Engineer: The target is the IIA component of a glucose-subfamily PTS system from Erysipelotrichales: MEILFSPVNGKATKLENVKDEMFAEKMLGDGIAVIPEENELRSPVDGTITMIYETQHAIGITTKKGSDILIHIGIDTVGLKGKPFQTKARVGDQVKQGELLTVVDWDMIRSQHLDVIVPIIVTNKKVEQMEVYGDIKVGEPLFEIV

The starting design is a 68-residue minibinder: MSEELEKALEEVMEFMRKLPKISEDQAQMAVLRFAMRMNSLGVKDAEEIQRRLEEVKKKIEEAMKAKQ

How does it sit?

Analyst: All structures and binding outcomes here come from computation, not measurement. The binder's second helix supplies most contacts, running from the target's H57, H72 and V78 across a strand surface containing M51, A58 and L70. Its first helix and the following loop rest against the target's E21, M22 and M27.

Engineer: The first trial makes the binder changes D25E, L32F and E62A. What do the old residues touch?

Analyst: D25 hydrogen-bonds to the target's H57, H72 and D76 backbone, L32 lies against its M51, Y53 and L70, and E62 has no steady contact. The trio is predicted to bind better and becomes the reference, the running best on which changes are built. E25 keeps the H72 bond and reaches the target's backbone from D76 to V78, while F32 adds A58, I59 and G60. Longer reach and broader nonpolar coverage may both help.

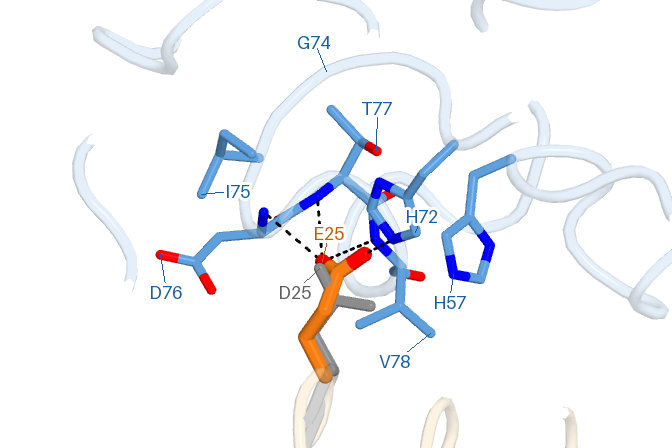
D25E near the target's H57, H72 and D76 to V78, with the old side chain gray, the new one orange and target residues blue. Each close-up shows one of several predicted models, with close polar atoms joined by dashes; the text follows the consensus of the predictions, so the two can differ.

Engineer: What about F32L with M36G?

Analyst: F32 covers that strand patch, and M36 meets the target's M51, G60 and D68. Predicted binding is reduced, so the reference stays. No reliable pose emerges, but both changes remove nonpolar bulk, and glycine can also loosen a helix.

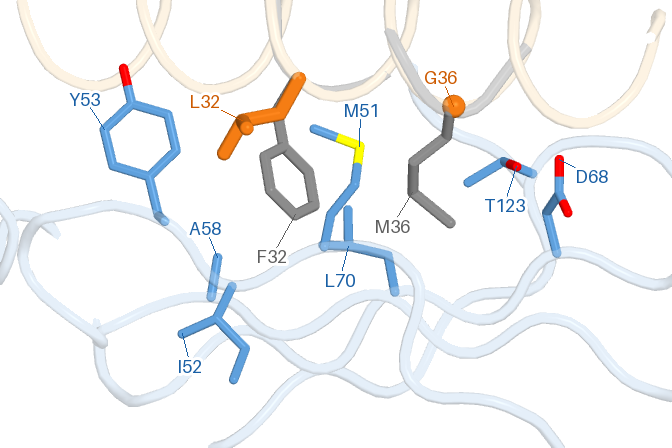
F32L and M36G overlaid on the reference pose, near the target's M51, Y53, D68 and L70.

Engineer: And Q26L with F32A?

Analyst: Q26 hydrogen-bonds to the target's D20 and touches its M22, while F32 spans M51 to L70. The pair is predicted to be neutral and is not kept. A32 retains only M51 and Y53, but L26 contacts the target's M22, M27 and L28, and binder R37 gains a salt bridge to D68. Those gains may offset the missing ring.

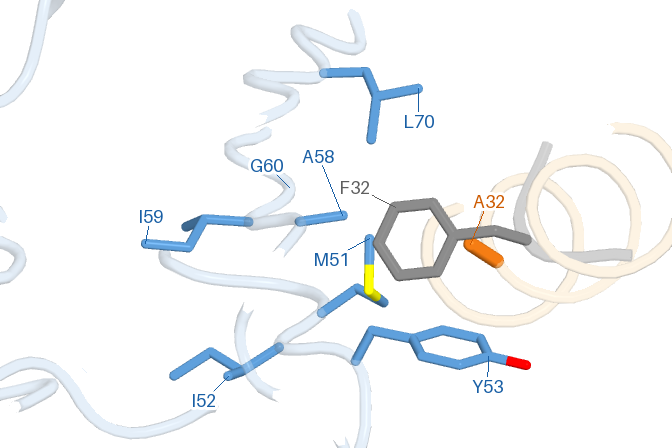
F32A beside the target's M51, Y53, A58 and L70.

Engineer: How do F32L, R37N and N39D fare?

Analyst: Besides F32's strand contacts, R37 grazes the target's D68 and N124, and N39 touches its T50. This variant is expected to be a much weaker binder, and its placement is uncertain. Losing a positive charge and adding a negative one may be unfavorable near the target's D68, though the smaller residue at 32 could contribute.

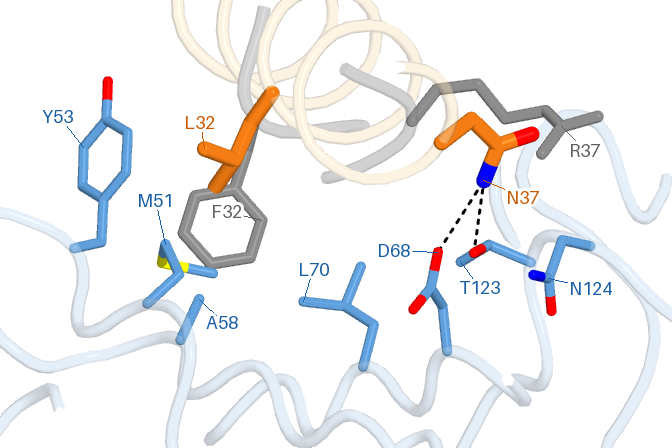
F32L and R37N with the target's M51, Y53, D68 and N124.

Engineer: What does E25M do alone?

Analyst: Binder E25 hydrogen-bonds to the target's H72 and its backbone from D76 to V78. Methionine is expected to reduce affinity. There is no dependable pose, but it cannot reproduce a carboxylate's hydrogen bonds, which apparently outweigh any repulsion from the target's D76.

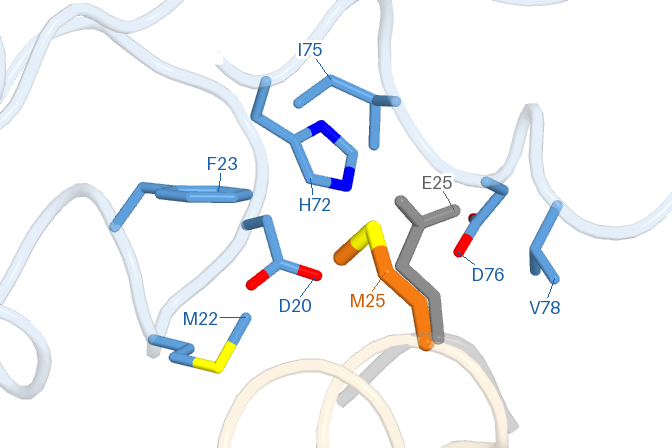
E25M near the target's H72, D76 and V78.

Engineer: Suppose F15W, E25K and F32L come together.

Analyst: F15 rests on the target's M22, M27 and L28, E25 holds its polar site, and F32 covers the strands. The combination is predicted to bind worse, with no settled pose. Lysine might seem suited to the target's D76, but it cannot accept hydrogen bonds. That fits the methionine result, although the other changes cloud the inference.

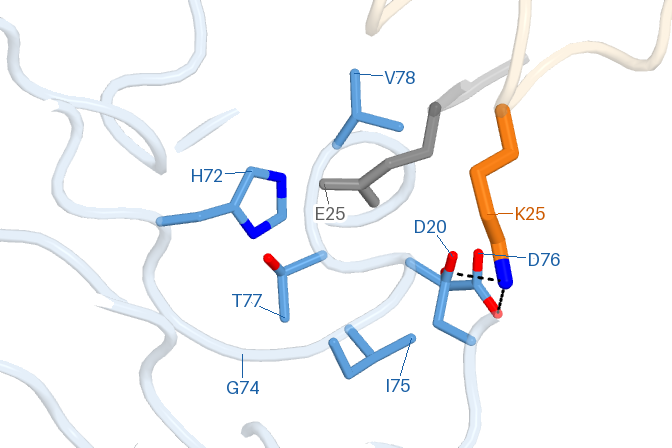
E25K near the target's H72, D76, T77 and V78.

Engineer: What about Q28N?

Analyst: Q28 lies against the target's Y53 and hydrogen-bonds to it. The change is predicted to be beneficial, giving a new reference. N28 keeps both interactions. Elsewhere, binder R37 forms a salt bridge with the target's D68 and R33 bonds to its L28 backbone, while E25 loses some contacts. The shorter amide may let the helix settle differently.

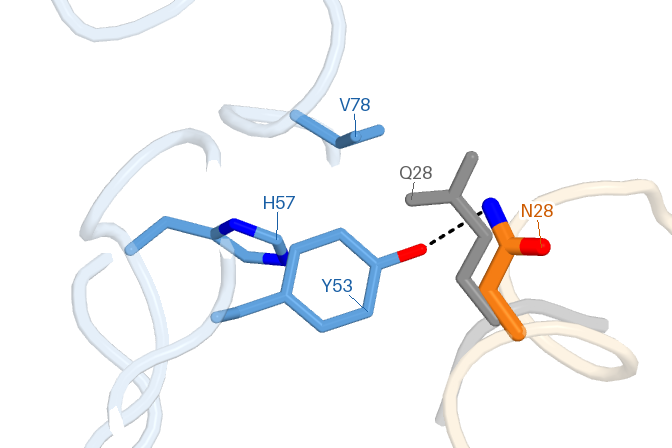
Q28N with the target's Y53, H57 and V78.

Engineer: Next come L19D, F32Y and A35Q.

Analyst: L19 touches the target's E21 and M27, F32 its strand patch, and A35 its M51. Predicted binding is sharply reduced, and no trustworthy pose results. All three add polarity at largely nonpolar contacts, and aspartate could also repel the target's E21.

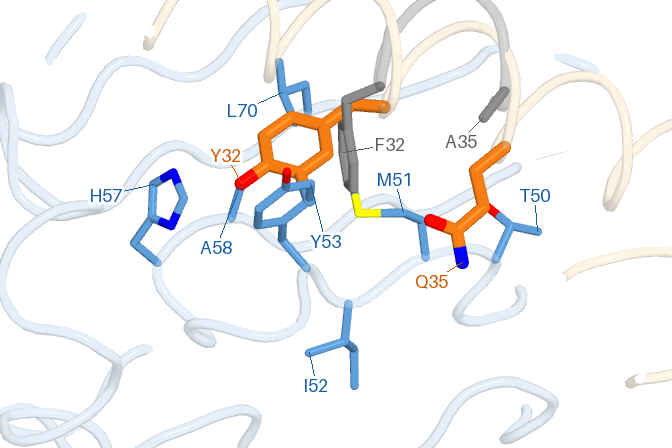
F32Y and A35Q near the target's M51, Y53 and L70.

Engineer: And R33M with R37Y?

Analyst: R33 hydrogen-bonds to the target's backbone at L28 and T123, while R37 pairs with its D68 and touches N124. The pair is predicted to be strongly deleterious. The binder cannot be placed with confidence, but losing both arginines plausibly removes those polar anchors.

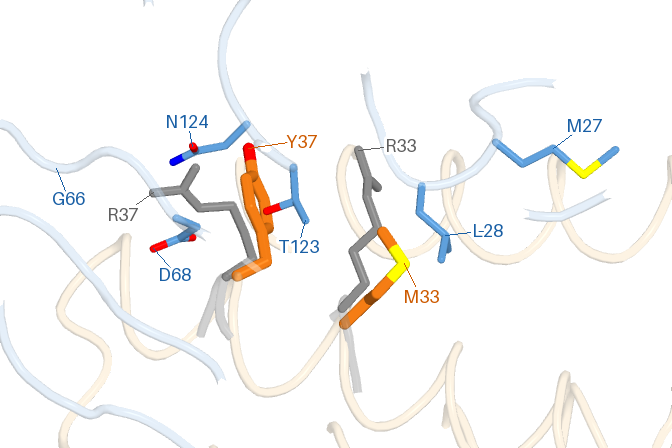
R33M and R37Y near the target's L28, D68, T123 and N124.

Engineer: How does L19N with A35L compare?

Analyst: L19 meets the target's E21 and M27, and A35 its M51. This design is expected to be a weaker binder. N19 keeps only M27, L35 still touches just M51, and binder F15 loses the target's L28. Poorer nonpolar packing around that target loop may be responsible.

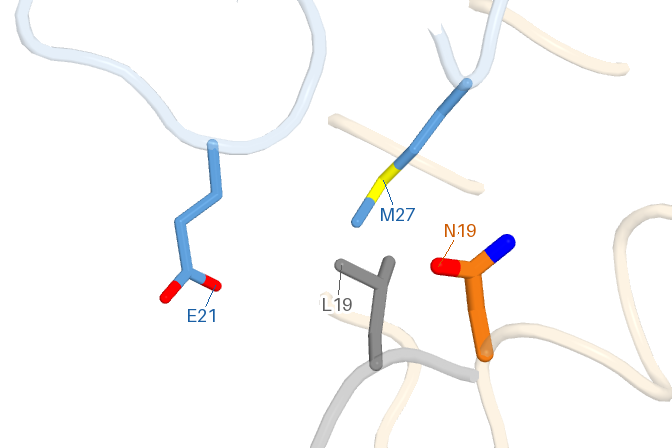
L19N beside the target's E21 and M27.

Engineer: What happens with F15W and M29W?

Analyst: F15 contacts the target's M27 and L28, and M29 nestles among its M22, Y53, A58 and H72. The pair is expected to reduce affinity greatly, and yields no convincing pose. A rigid tryptophan may be too bulky where flexible methionine fits, but F15W could share the cost.

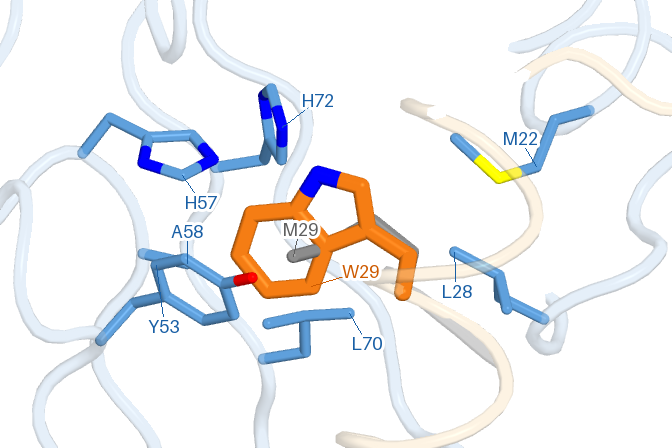
M29W overlaid on the reference pose, among the target's M22, Y53, A58 and H72.

Engineer: And L19E with A35E?

Analyst: L19 again starts against the target's E21 and M27, and A35 against M51. The variant is predicted to bind worse. The glutamates keep the M27 and M51 contacts, but E19 sits near the target's own E21 and E25, suggesting repulsion. The binder's E25 also loses its bond to H72.

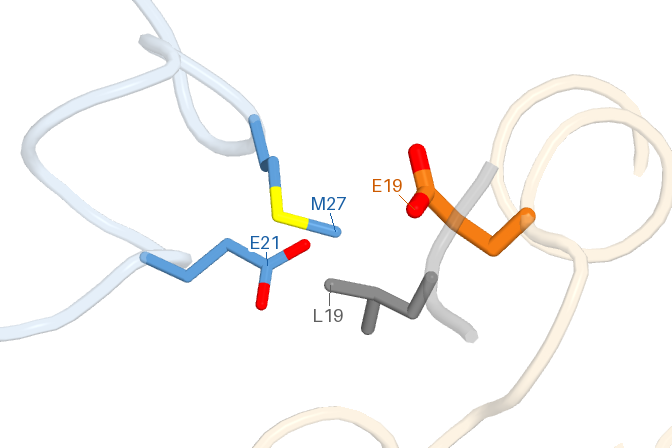
L19E beside the target's E21 and M27.

Engineer: What about F15H with L19N?

Analyst: Both old residues lean on the target's M27, with F15 also reaching L28 and L19 reaching E21. Predicted binding is reduced. H15 gains a hydrogen bond to M27's backbone, but both new residues now touch only M27. That bond probably does not repay the lost nonpolar contact.

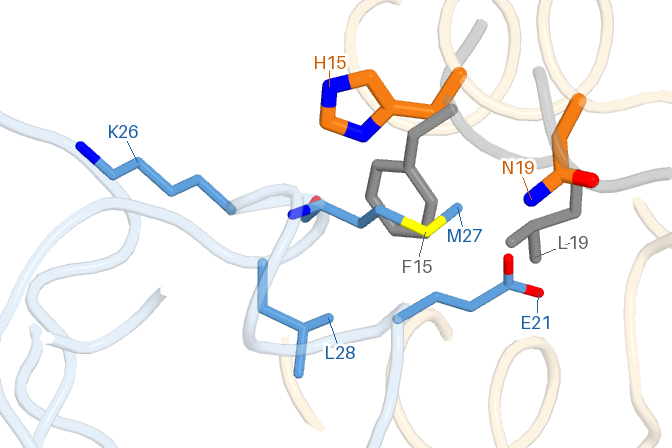
F15H and L19N near the target's E21, M27 and L28.

Engineer: What does R37L do by itself?

Analyst: R37 forms the salt bridge with the target's D68 and lies against N124. Leucine is predicted to be deleterious. It makes no lasting target contact, which supports a role for the charge pair and fits the earlier asparagine and tyrosine variants.

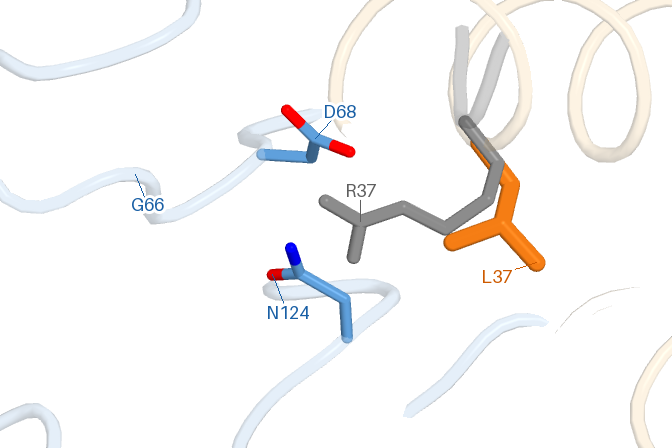
R37L near the target's G66, D68 and N124.

Engineer: How about K18R, P20R and F32G?

Analyst: K18 and P20 only brush the target's M27 and E21 respectively, while F32 covers the strands. The set is predicted to bind far worse, with no clear pose. Glycine removes the ring and may destabilize the helix, and replacing proline could alter the binder's loop. Since the alanine variant held level, ring loss alone may not explain it.

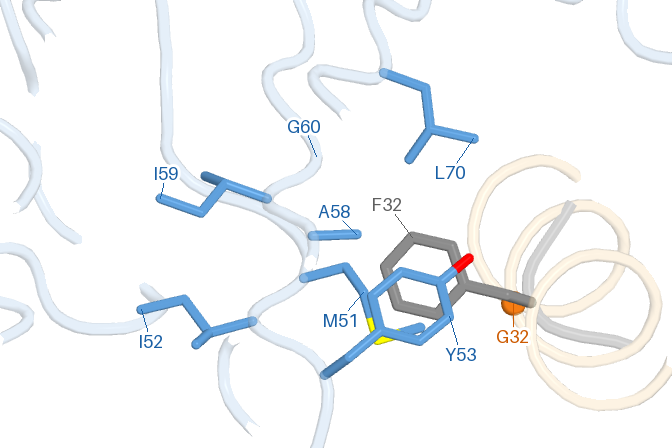
F32G facing the target's M51, Y53, A58 and L70.

Engineer: And V12I, M36L and A66K?

Analyst: M36 contacts the target's M51, G60, D68 and L70, whereas V12 and A66 have no steady partner there. Together the changes are expected to enhance affinity, and all enter the reference. L36 keeps those contacts except L70, I12 and K66 stay off the interface, and binder N39 gains a bond to the target's T50 backbone. The contacts do not clearly explain the gain.

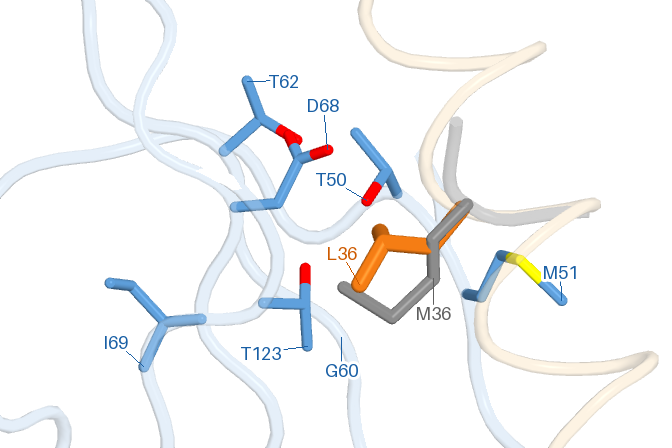
M36L near the target's M51, G60 and D68.

Engineer: What about R52H with V56L?

Analyst: Both sit in the binder's third helix, without steady target contact. Predicted binding is improved, and both are carried forward. Neither new residue engages the target, though binder F32 regains G60 and M29 loses L70. An indirect effect on helix packing is possible, but the contacts leave the cause open.

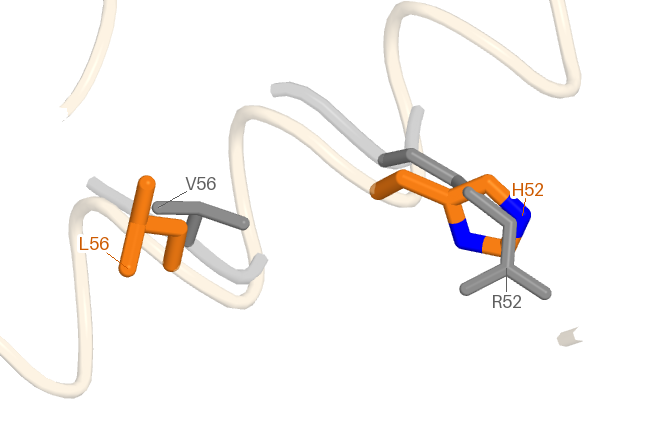
R52H and V56L, with no target residue close enough to be drawn.

Engineer: Which design is best overall?

Analyst: That last one, which is predicted to bind far better than the start and has a confidently modelled interface. It carries V12I, D25E, Q28N, L32F, M36L, R52H, V56L, E62A and A66K: MSEELEKALEEIMEFMRKLPKISEEQANMAVFRFALRMNSLGVKDAEEIQRHLEELKKKIEAAMKKKQ

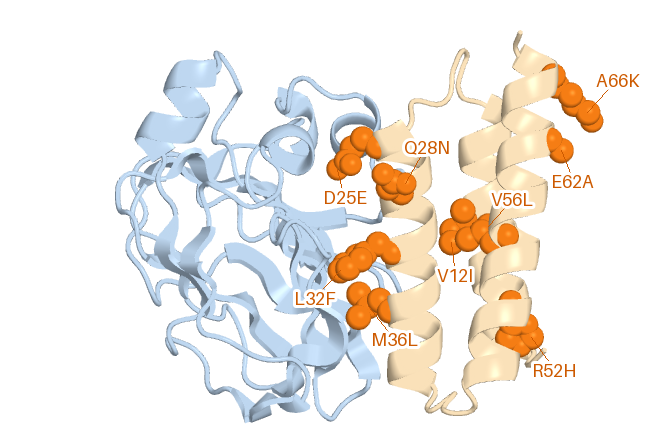
The final complex, with the target pale blue, the binder pale orange and side chains that differ from the start as orange spheres.

Engineer: So what does this target want from a binder?

Analyst: The predictions favor a helix with a nonpolar center and polar anchors on either side. Binder M29, F32, A35 and L36 form the center, over the target's M51, Y53, A58 and L70. Glutamate at 25 bonds to the target's H72, asparagine at 28 to its Y53, arginine at 33 to its backbone, and arginine at 37 to its D68. Nonpolar F15 and L19 cover the target's M27.

Single changes support the choices at 25, 28 and 37, while the rest depend on combinations, and alanine at 32 is tolerated alongside Q26L. The predictions disfavor removing the polar anchors and, less certainly, glycine in the binding helix, tryptophan at 15 or 29, and polar or acidic replacements at 19 and 35.